Sequence edits in a minibinder against a putative acetyltransferase

The target is a putative acetyltransferase from Ekhidna.

Target sequence: MITIKEAKVDDVDEIIDLFESTVKAVNKKDYSPEQIAVWTSAKDQNIWSEKVKSQNFYLAKIGNEIVGFSSIDNSGYLDFMYVHKDFQGHGIAKSLLNQIELKARELELTKIHSSVSSTAQPFFKSQGFEVYDQEHKNINDIAFTNALMQKVL

Starting binder sequence: HIEEYKKIDQRRKEIKKEFKSYSPKEQMEHGEDLMNELYDDVRYLKRRLKALKKAGKGKEEIKIVEKAIDKNYKQARKILVTVQKLAQ

The predicted pose of the binder on its target:
């Protein structure tokens, strides 16, 4: 039932919508309203289009519906991993990660690394990623702390 | 637009009954098509939701549309769970 396809620029508006709805519904359990607002303010269509063009960007679909997305750049940085709020727990993140790992091996990378939100850390740990540092950043004076995680291929 | 919301609600209920009436083989054969019907209605509802939010009015209609979207995704998820279990 789950299929993985490469994203295209024509998909960007739907990707942004899925990103915003997921952060507002799923990540709000671990983040303040101010953090959610700052996080979801990153909706510039041109910036997202450039990421879709420049990264290895994948969609997860069930039937004709986009239910998740993930990406990895050519250096092995996993930039995005998001699953639709109504499709959590159906193996979508795992299917996306399998494609990410396949691409990483095709690129002859030795590891994958990412800056992982509190919400996503349990999934990444379950998939063999390990924490190697913390990232502390401020966006509009709102503090965020992510785990820097990596997986050796 | 109210009549379209009623049609969507009725079709979701019909899909629920149709899927439950199927044998396991029929559920596996037809489940994705029924899910796609639910998703087609969600796409209409999302377009409507975007138009309502752009107009800056219709708070009650926005809630109705959001609830309808949620109901369709929930029914699609129930179909997905059943089909996945049958495939194991």
């Amino acid at each position: 039932m789950i299929t993985i396809k490469e994203a295209k620029v024509d998909d960007v508006d739907e990707i942004i919508d899925l990103f915003e709805s997921t952060v507002k519904a799923v990540n709000k359990k671990d983040y303040s309203p101010e953090q959610i607002a700052v996080w979801t303010s990153a909706k510039d269509q041109n910036i997202w289009s450039e990421k879709v063009k420049s990264q290895n960007f994948y969609l997860a679909k069930i039937g004709n519906e986009i239910v998740g997305f993930s990406s990895i750049d050519n250096s092995g940085y996993l930039d995005f991993m998001y699953v639709h709020k109504d499709f959590q727990g159906h193996g979508i993140a795992k299917s996306l990660l399998n494609q990410i790992e396949l691409k990483a091996r095709e690129l002859e990378l030795t590891k994958i690394h990412s800056s992982v939100s509190s919400t996503a850390q349990p999934f990444f740990k379950s998939q063999g990623f390990e924490v190697y540092d913390q990232e502390h950043k401020n966006i509009n004076d709102i503090a965020f702390t992510n785990a820097l995680m990596q997986k050796v291929l | 637009h109210i009549e379209e919301y009623k049609k969507i609600d009725q079709r979701r209920k019909e899909i629920k009954k149709e899927f439950k009436s199927y044998s396991p083989k029929e559920q596996m054969e037809h489940g994705e098509d029924l899910m796609n019907e639910l998703y087609d209605d969600v796409r209409y509802l999302k377009r409507r939701l975007k138009a309502l939010k752009k107009a800056g009015k219709g708070k009650e209609e926005i809630k109705i549309v959001e609830k309808a979207i949620d109901k369709n995704y929930k029914q699609a998820r129930k179909i997905l769970v059943t089909v996945q279990k049958l495939a194991q």

All structures and binding outcomes described here are predicted by computation, and none comes from an experiment.

Step 1. The starting binder receives E32A, Y39E and R43K, all in helix 2. Its Glu32 touches target Met1 and Gly63, Tyr39 rests against target Glu65 and Phe87, and Arg43 makes a hydrogen bond to target Asn64 and a salt bridge to Glu65. The combination is predicted to destabilize the complex strongly. The variant cannot be placed reliably. Replacing a ring with an acid beside target Glu65 may contribute, but the edits are not separated.

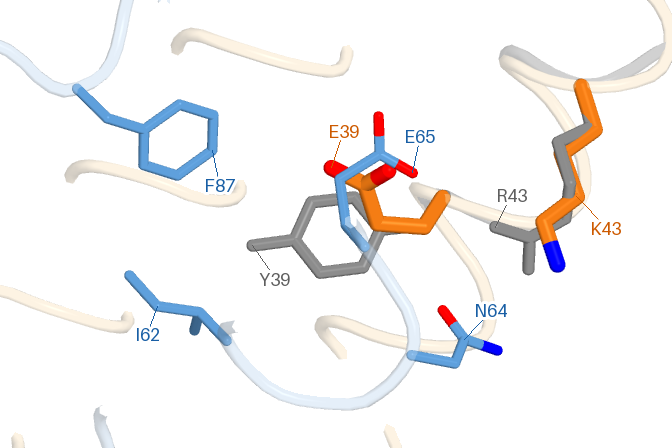
Y39E and R43K overlaid on the starting pose, with old side chains in gray, new ones in orange, and target Ile62, Asn64, Glu65 and Phe87 in blue. Each close-up shows one of several predicted models, with close polar atoms joined by dashes; some don't hold up in repeat predictions, and the text doesn't count them.

Step 2. R43L and Q84H, also made on the starting design, replace the arginine that bonds to target Asn64 and Glu65 and a helix 3 glutamine that grazes target His90. The calculation disfavors the pair. The resulting geometry is uncertain, so contacts cannot show which edit is responsible.

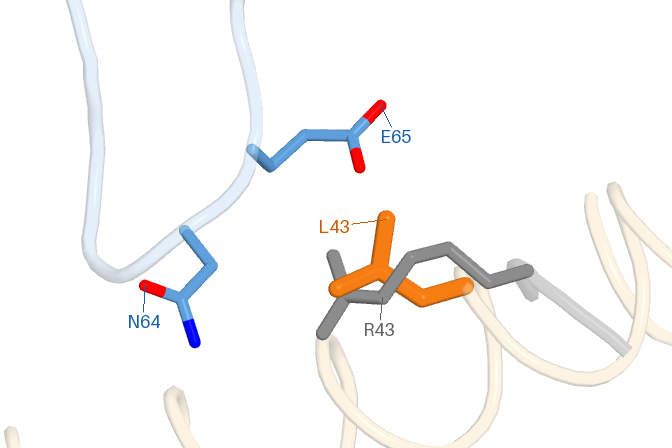
R43L beside target Asn64 and Glu65.

Step 3. R43K shortens the same arginine, while L80F replaces a helix 3 leucine lying against target Met1, Ile62, Phe87 and His90. The predicted effect is large and positive, and both edits enter the best design so far. Binder Phe80 keeps the leucine's partners and also reaches target Ile2, whereas Lys43 has no lasting contact. The larger ring probably fills this mostly nonpolar patch better, although neither edit is tested alone.

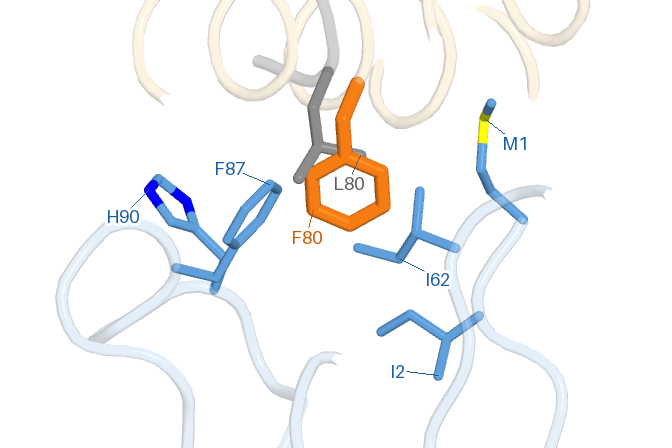
L80F among target Met1, Ile2, Ile62, Phe87 and His90.

Step 4. Y73W and V81F enlarge two helix 3 residues. Binder Tyr73 hydrogen bonds to target Glu65 and lies against His84 and Asp86, while binder Val81 touches target His90. The pair is computed to be highly unfavorable. Both new rings reach target Phe87, and Trp73 bonds to target Asp86 instead of Glu65. Salt bridges to target Asp17 and Lys85 disappear as other polar contacts form, suggesting that the added bulk disturbs the surrounding fit.

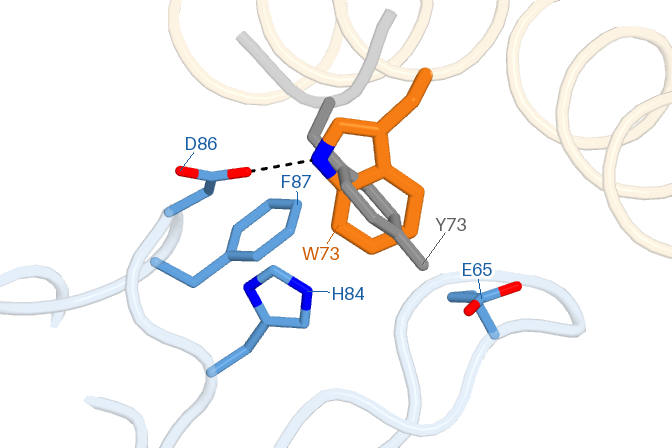
Y73W with target Glu65, His84, Asp86 and Phe87.

Step 5. The edits are R77Y and V81L. In helix 3, Arg77 bonds to the backbone of target Asp86 and touches Phe87 and His90, and Val81 also meets target His90. This change is expected to hurt considerably. Binder Tyr77 now hydrogen bonds to target His90, and Leu81 keeps the valine's contact. These contacts do not clearly explain the result.

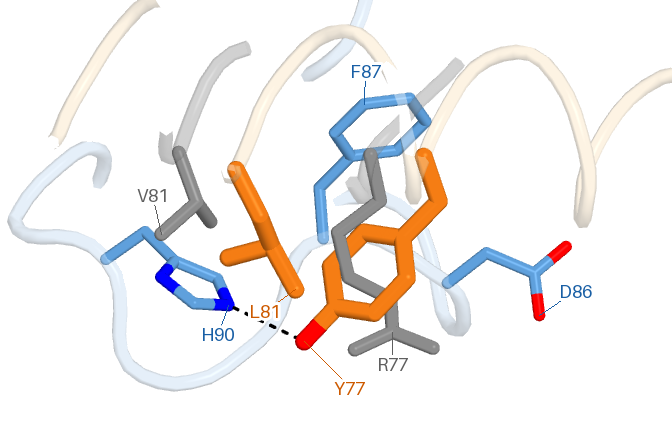
R77Y and V81L near target Asp86, Phe87 and His90.

Step 6. R77E and V81S alter the same two neighbors of target His90, and S23T changes a loop residue with no steady target contact. The calculation favors the set, and all three edits are carried forward. Binder Glu77 touches target Asp86 and Phe87 and hydrogen bonds to His90. Ser81 only brushes that histidine, while binder Gln84 gains a hydrogen bond to it. Better polar pairing there may outweigh a lost salt bridge between binder Lys74 and target Asp86, but no single edit can be credited.

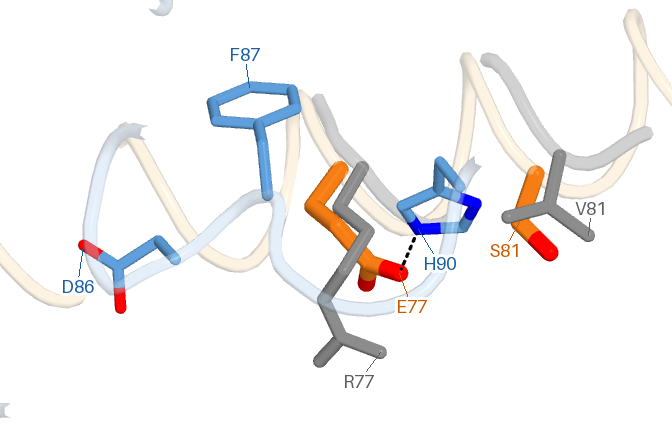
R77E and V81S near target Asp86, Phe87 and His90.

Step 7. Y39N removes a ring that lies against target Glu65 and Phe87 and, in the best design so far, hydrogen bonds to the backbone of target Ile62. The predicted effect is strongly negative. No dependable binding arrangement emerges. Asparagine can form hydrogen bonds, but it probably cannot replace the ring's broad packing surface.

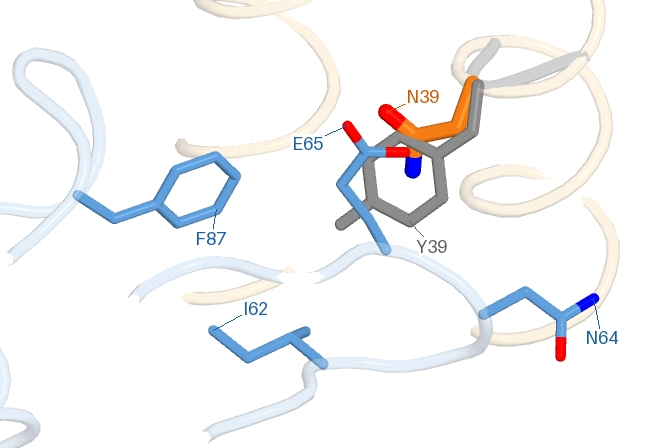
Y39N overlaid on the earlier pose, with target Ile62, Asn64, Glu65 and Phe87.

Step 8. E32I and A76Y replace a glutamate touching target Gly63 and a helix 3 alanine just within reach of target Phe87. Together they are predicted to destabilize the complex greatly. The binder's placement becomes uncertain. Crowding by the tyrosine and loss of the glutamate are both possible causes.

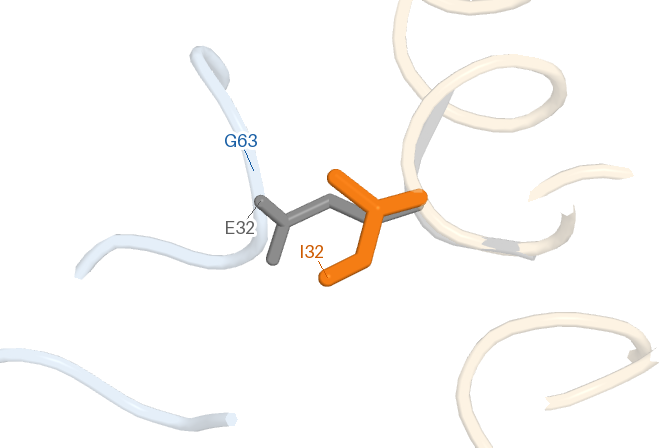
E32I overlaid on the earlier pose beside target Gly63.

Step 9. D70E, Y73R and F80L change helix 3. Binder Asp70 pairs with target Lys85 near the like-charged Asp86, Tyr73 contacts target Glu65, His84 and Asp86, and Phe80 covers the patch around target Ile62 and Phe87. The calculation heavily disfavors this variant. Its contacts cannot be assigned reliably, but removing two aromatic rings plausibly costs much of the packing.

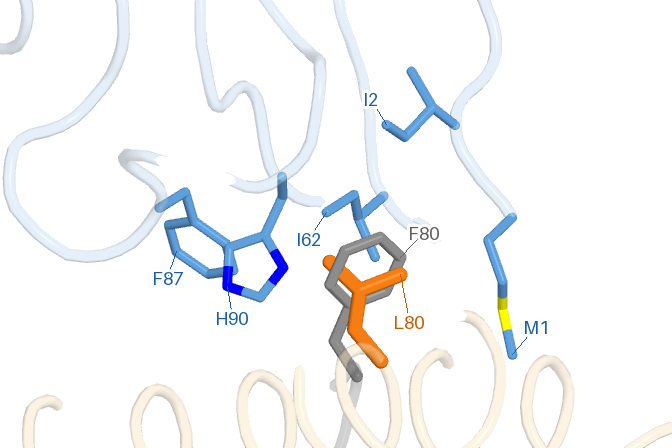
F80L among target Met1, Ile2, Ile62, Phe87 and His90.

Step 10. E32H alone replaces the binder glutamate resting against target Gly63. The edit is computed to be very unfavorable. No well-defined complex results. The charge or shape of Glu32 may matter, although its modest contact does not explain so large an effect.

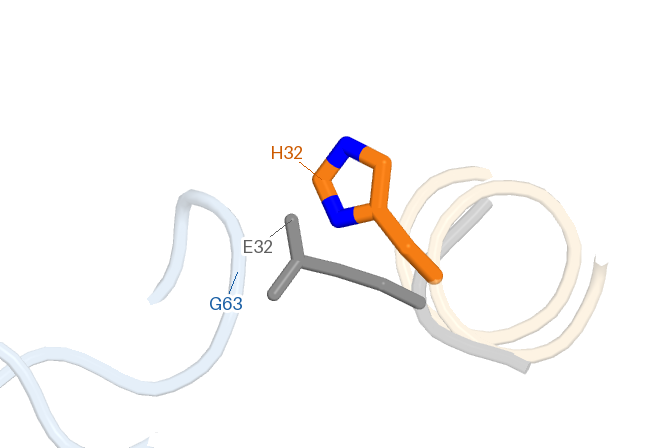
E32H overlaid on the earlier pose beside target Gly63.

Step 11. Y39F removes the hydroxyl that bonds to the backbone of target Ile62, leaving the ring that meets target Glu65 and Phe87. The edit is predicted to stabilize the complex and joins the best design so far. Binder Phe39 lies against all three residues, and binder Lys74 regains its salt bridge to target Asp86, though close to target Lys85. Taken with step 7, this suggests that the site rewards a nonpolar ring more than a hydrogen bond.

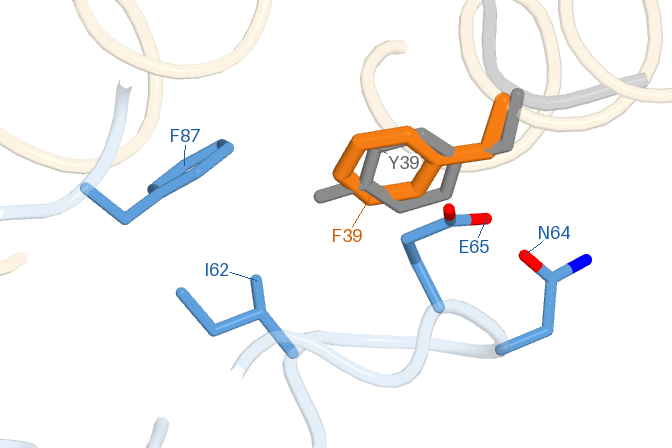
Y39F with target Ile62, Asn64, Glu65 and Phe87.

Step 12. K46E reverses the charge of a helix 2 lysine that forms a salt bridge with target Asp17. A large negative effect is predicted. Binder Glu46 sits near target Asp17 and Glu65, so repulsion among the acids is the likely cause. A new bridge from binder Lys50 to target Asp17 apparently fails to compensate.

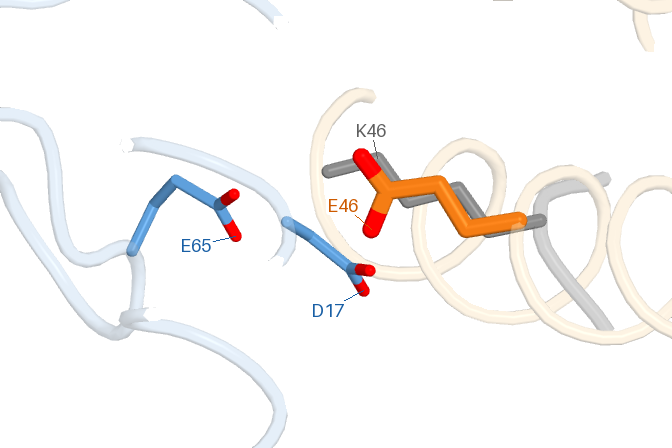
K46E near target Asp17 and Glu65.

Step 13. F39Y, E77H and F80I are made together. Both binder phenylalanines contact target Ile62 and Phe87, and Glu77 hydrogen bonds to target His90. The set is expected to hurt substantially. The variant has no trustworthy placement. Restoring Tyr39 undoes the gain of step 11, and the smaller Ile80 may cover its patch poorly, but each edit's share is unknown.

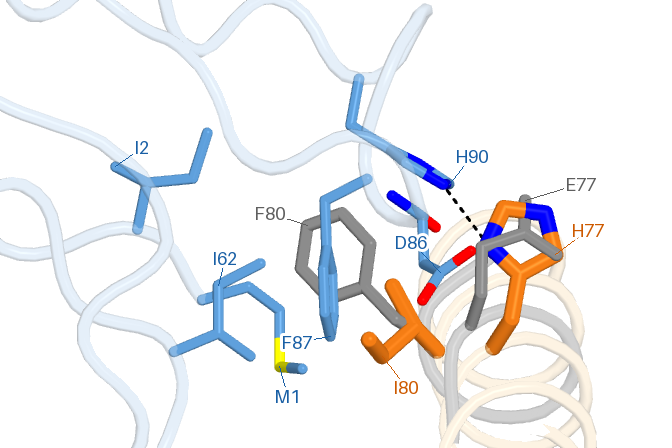
F80I and E77H with target Met1, Ile2, Ile62, Asp86, Phe87 and His90.

Step 14. F39H puts a smaller, polar ring where phenylalanine touches target Ile62, Glu65 and Phe87. It is strongly disfavored by the calculation. Binder His39 retains only the contact with target Glu65. Losing both hydrophobic partners suggests that aromatic character alone is insufficient here, and that size and low polarity also count.

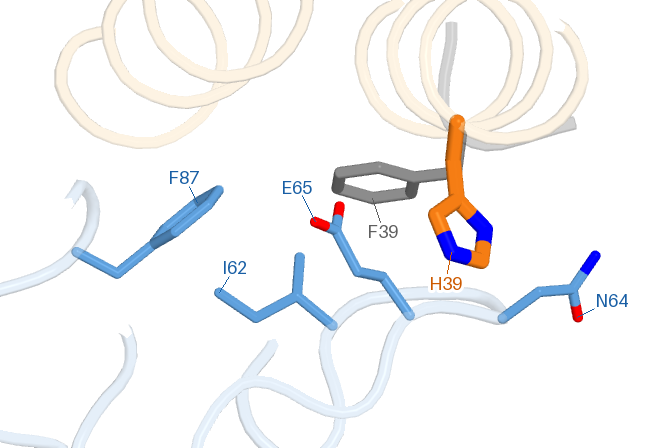
F39H with target Ile62, Asn64, Glu65 and Phe87.

Step 15. F39R, F80Y and Q84Y replace the two rings on target Ile62 and Phe87, along with a glutamine bonded to the backbone and side chain of target His90. The result is computed to be highly unfavorable. The new contacts are uncertain. Adding charge and polarity to the hydrophobic patch could contribute, as could losing the glutamine's bonds.

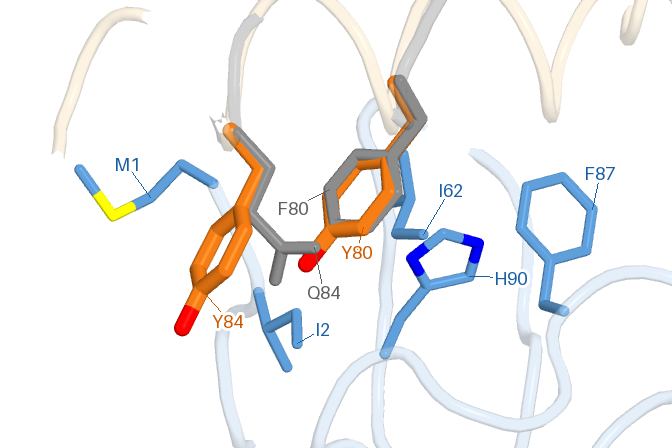
F80Y and Q84Y overlaid on the earlier pose, with target Met1, Ile2, Ile62, Phe87 and His90.

Step 16. D40A and K43F make helix 2 less polar. Binder Asp40 hydrogen bonds to target Asn64, while Lys43 only skims target Asn64 and Glu65. The pair is predicted to destabilize the complex severely. Neither new side chain holds a contact, the binder shifts, and its Lys46 loses the bridge to target Asp17. The edits seem to remove a polar anchor without supplying packing in return.

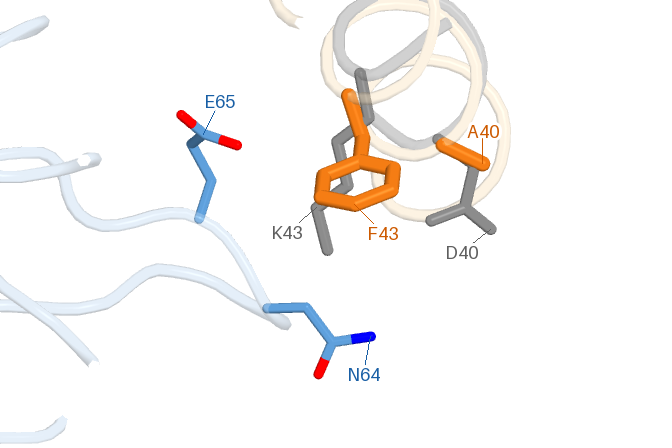
K43F and D40A beside target Asn64 and Glu65.

Step 17. N36Q lengthens a helix 2 residue that fits against target Gly63 and Asn64 and bonds to the latter's backbone. The predicted effect is negative. Binder Gln36 keeps the hydrogen bond but loses the close packing, and binder Lys46 switches from target Asp17 to Glu65. The shorter amide probably suits this target loop better.

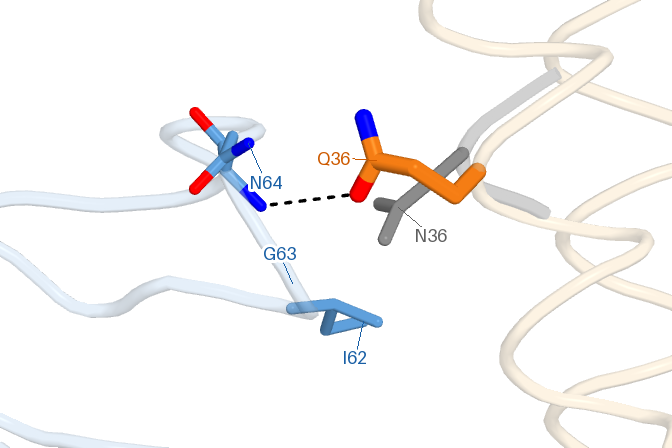
N36Q beside target Ile62, Gly63 and Asn64.

The best design overall comes from step 11 and carries S23T, Y39F, R43K, R77E, L80F and V81S. The calculation strongly favors it over the starting design, and its interface is predicted with confidence.

Final binder sequence: HIEEYKKIDQRRKEIKKEFKSYTPKEQMEHGEDLMNELFDDVKYLKRRLKALKKAGKGKEEIKIVEKAIDKNYKQAEKIFSTVQKLAQ

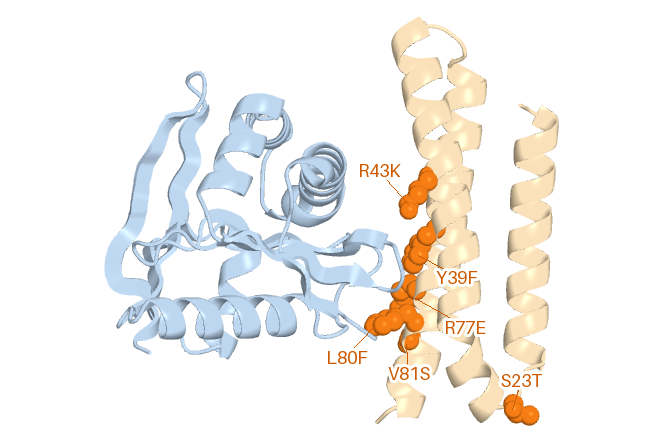
The final complex, with the target in pale blue, the binder in pale orange and the side chains that differ from the start as orange spheres.

The predictions favor a binder that covers target Ile62 and Phe87 with nonpolar aromatic rings at positions 39 and 80, the latter also reaching target Met1 and Ile2. Single edits support Phe39 over tyrosine, histidine and asparagine, while the support for Phe80 comes from combined edits.

Around this center, the favored design has matched polar side chains. On helix 2, Glu32, the short amide Asn36 and Asp40 meet the target loop at Gly63 and Asn64, and a positive Lys46 faces target Asp17. On helix 3, Tyr73 bonds to target Glu65, Asp70 and Lys74 pair with target Lys85 and Asp86 respectively, and Glu77 and Gln84 bond to target His90.

The calculations argue against a small or polar residue at binder position 39, an acid at 46, histidine at 32 and a longer amide at 36. With less certainty, because the edits come in groups, they also disfavor replacing Phe80, adding bulk at 73, 76 or 81, and making 40 and 43 nonpolar.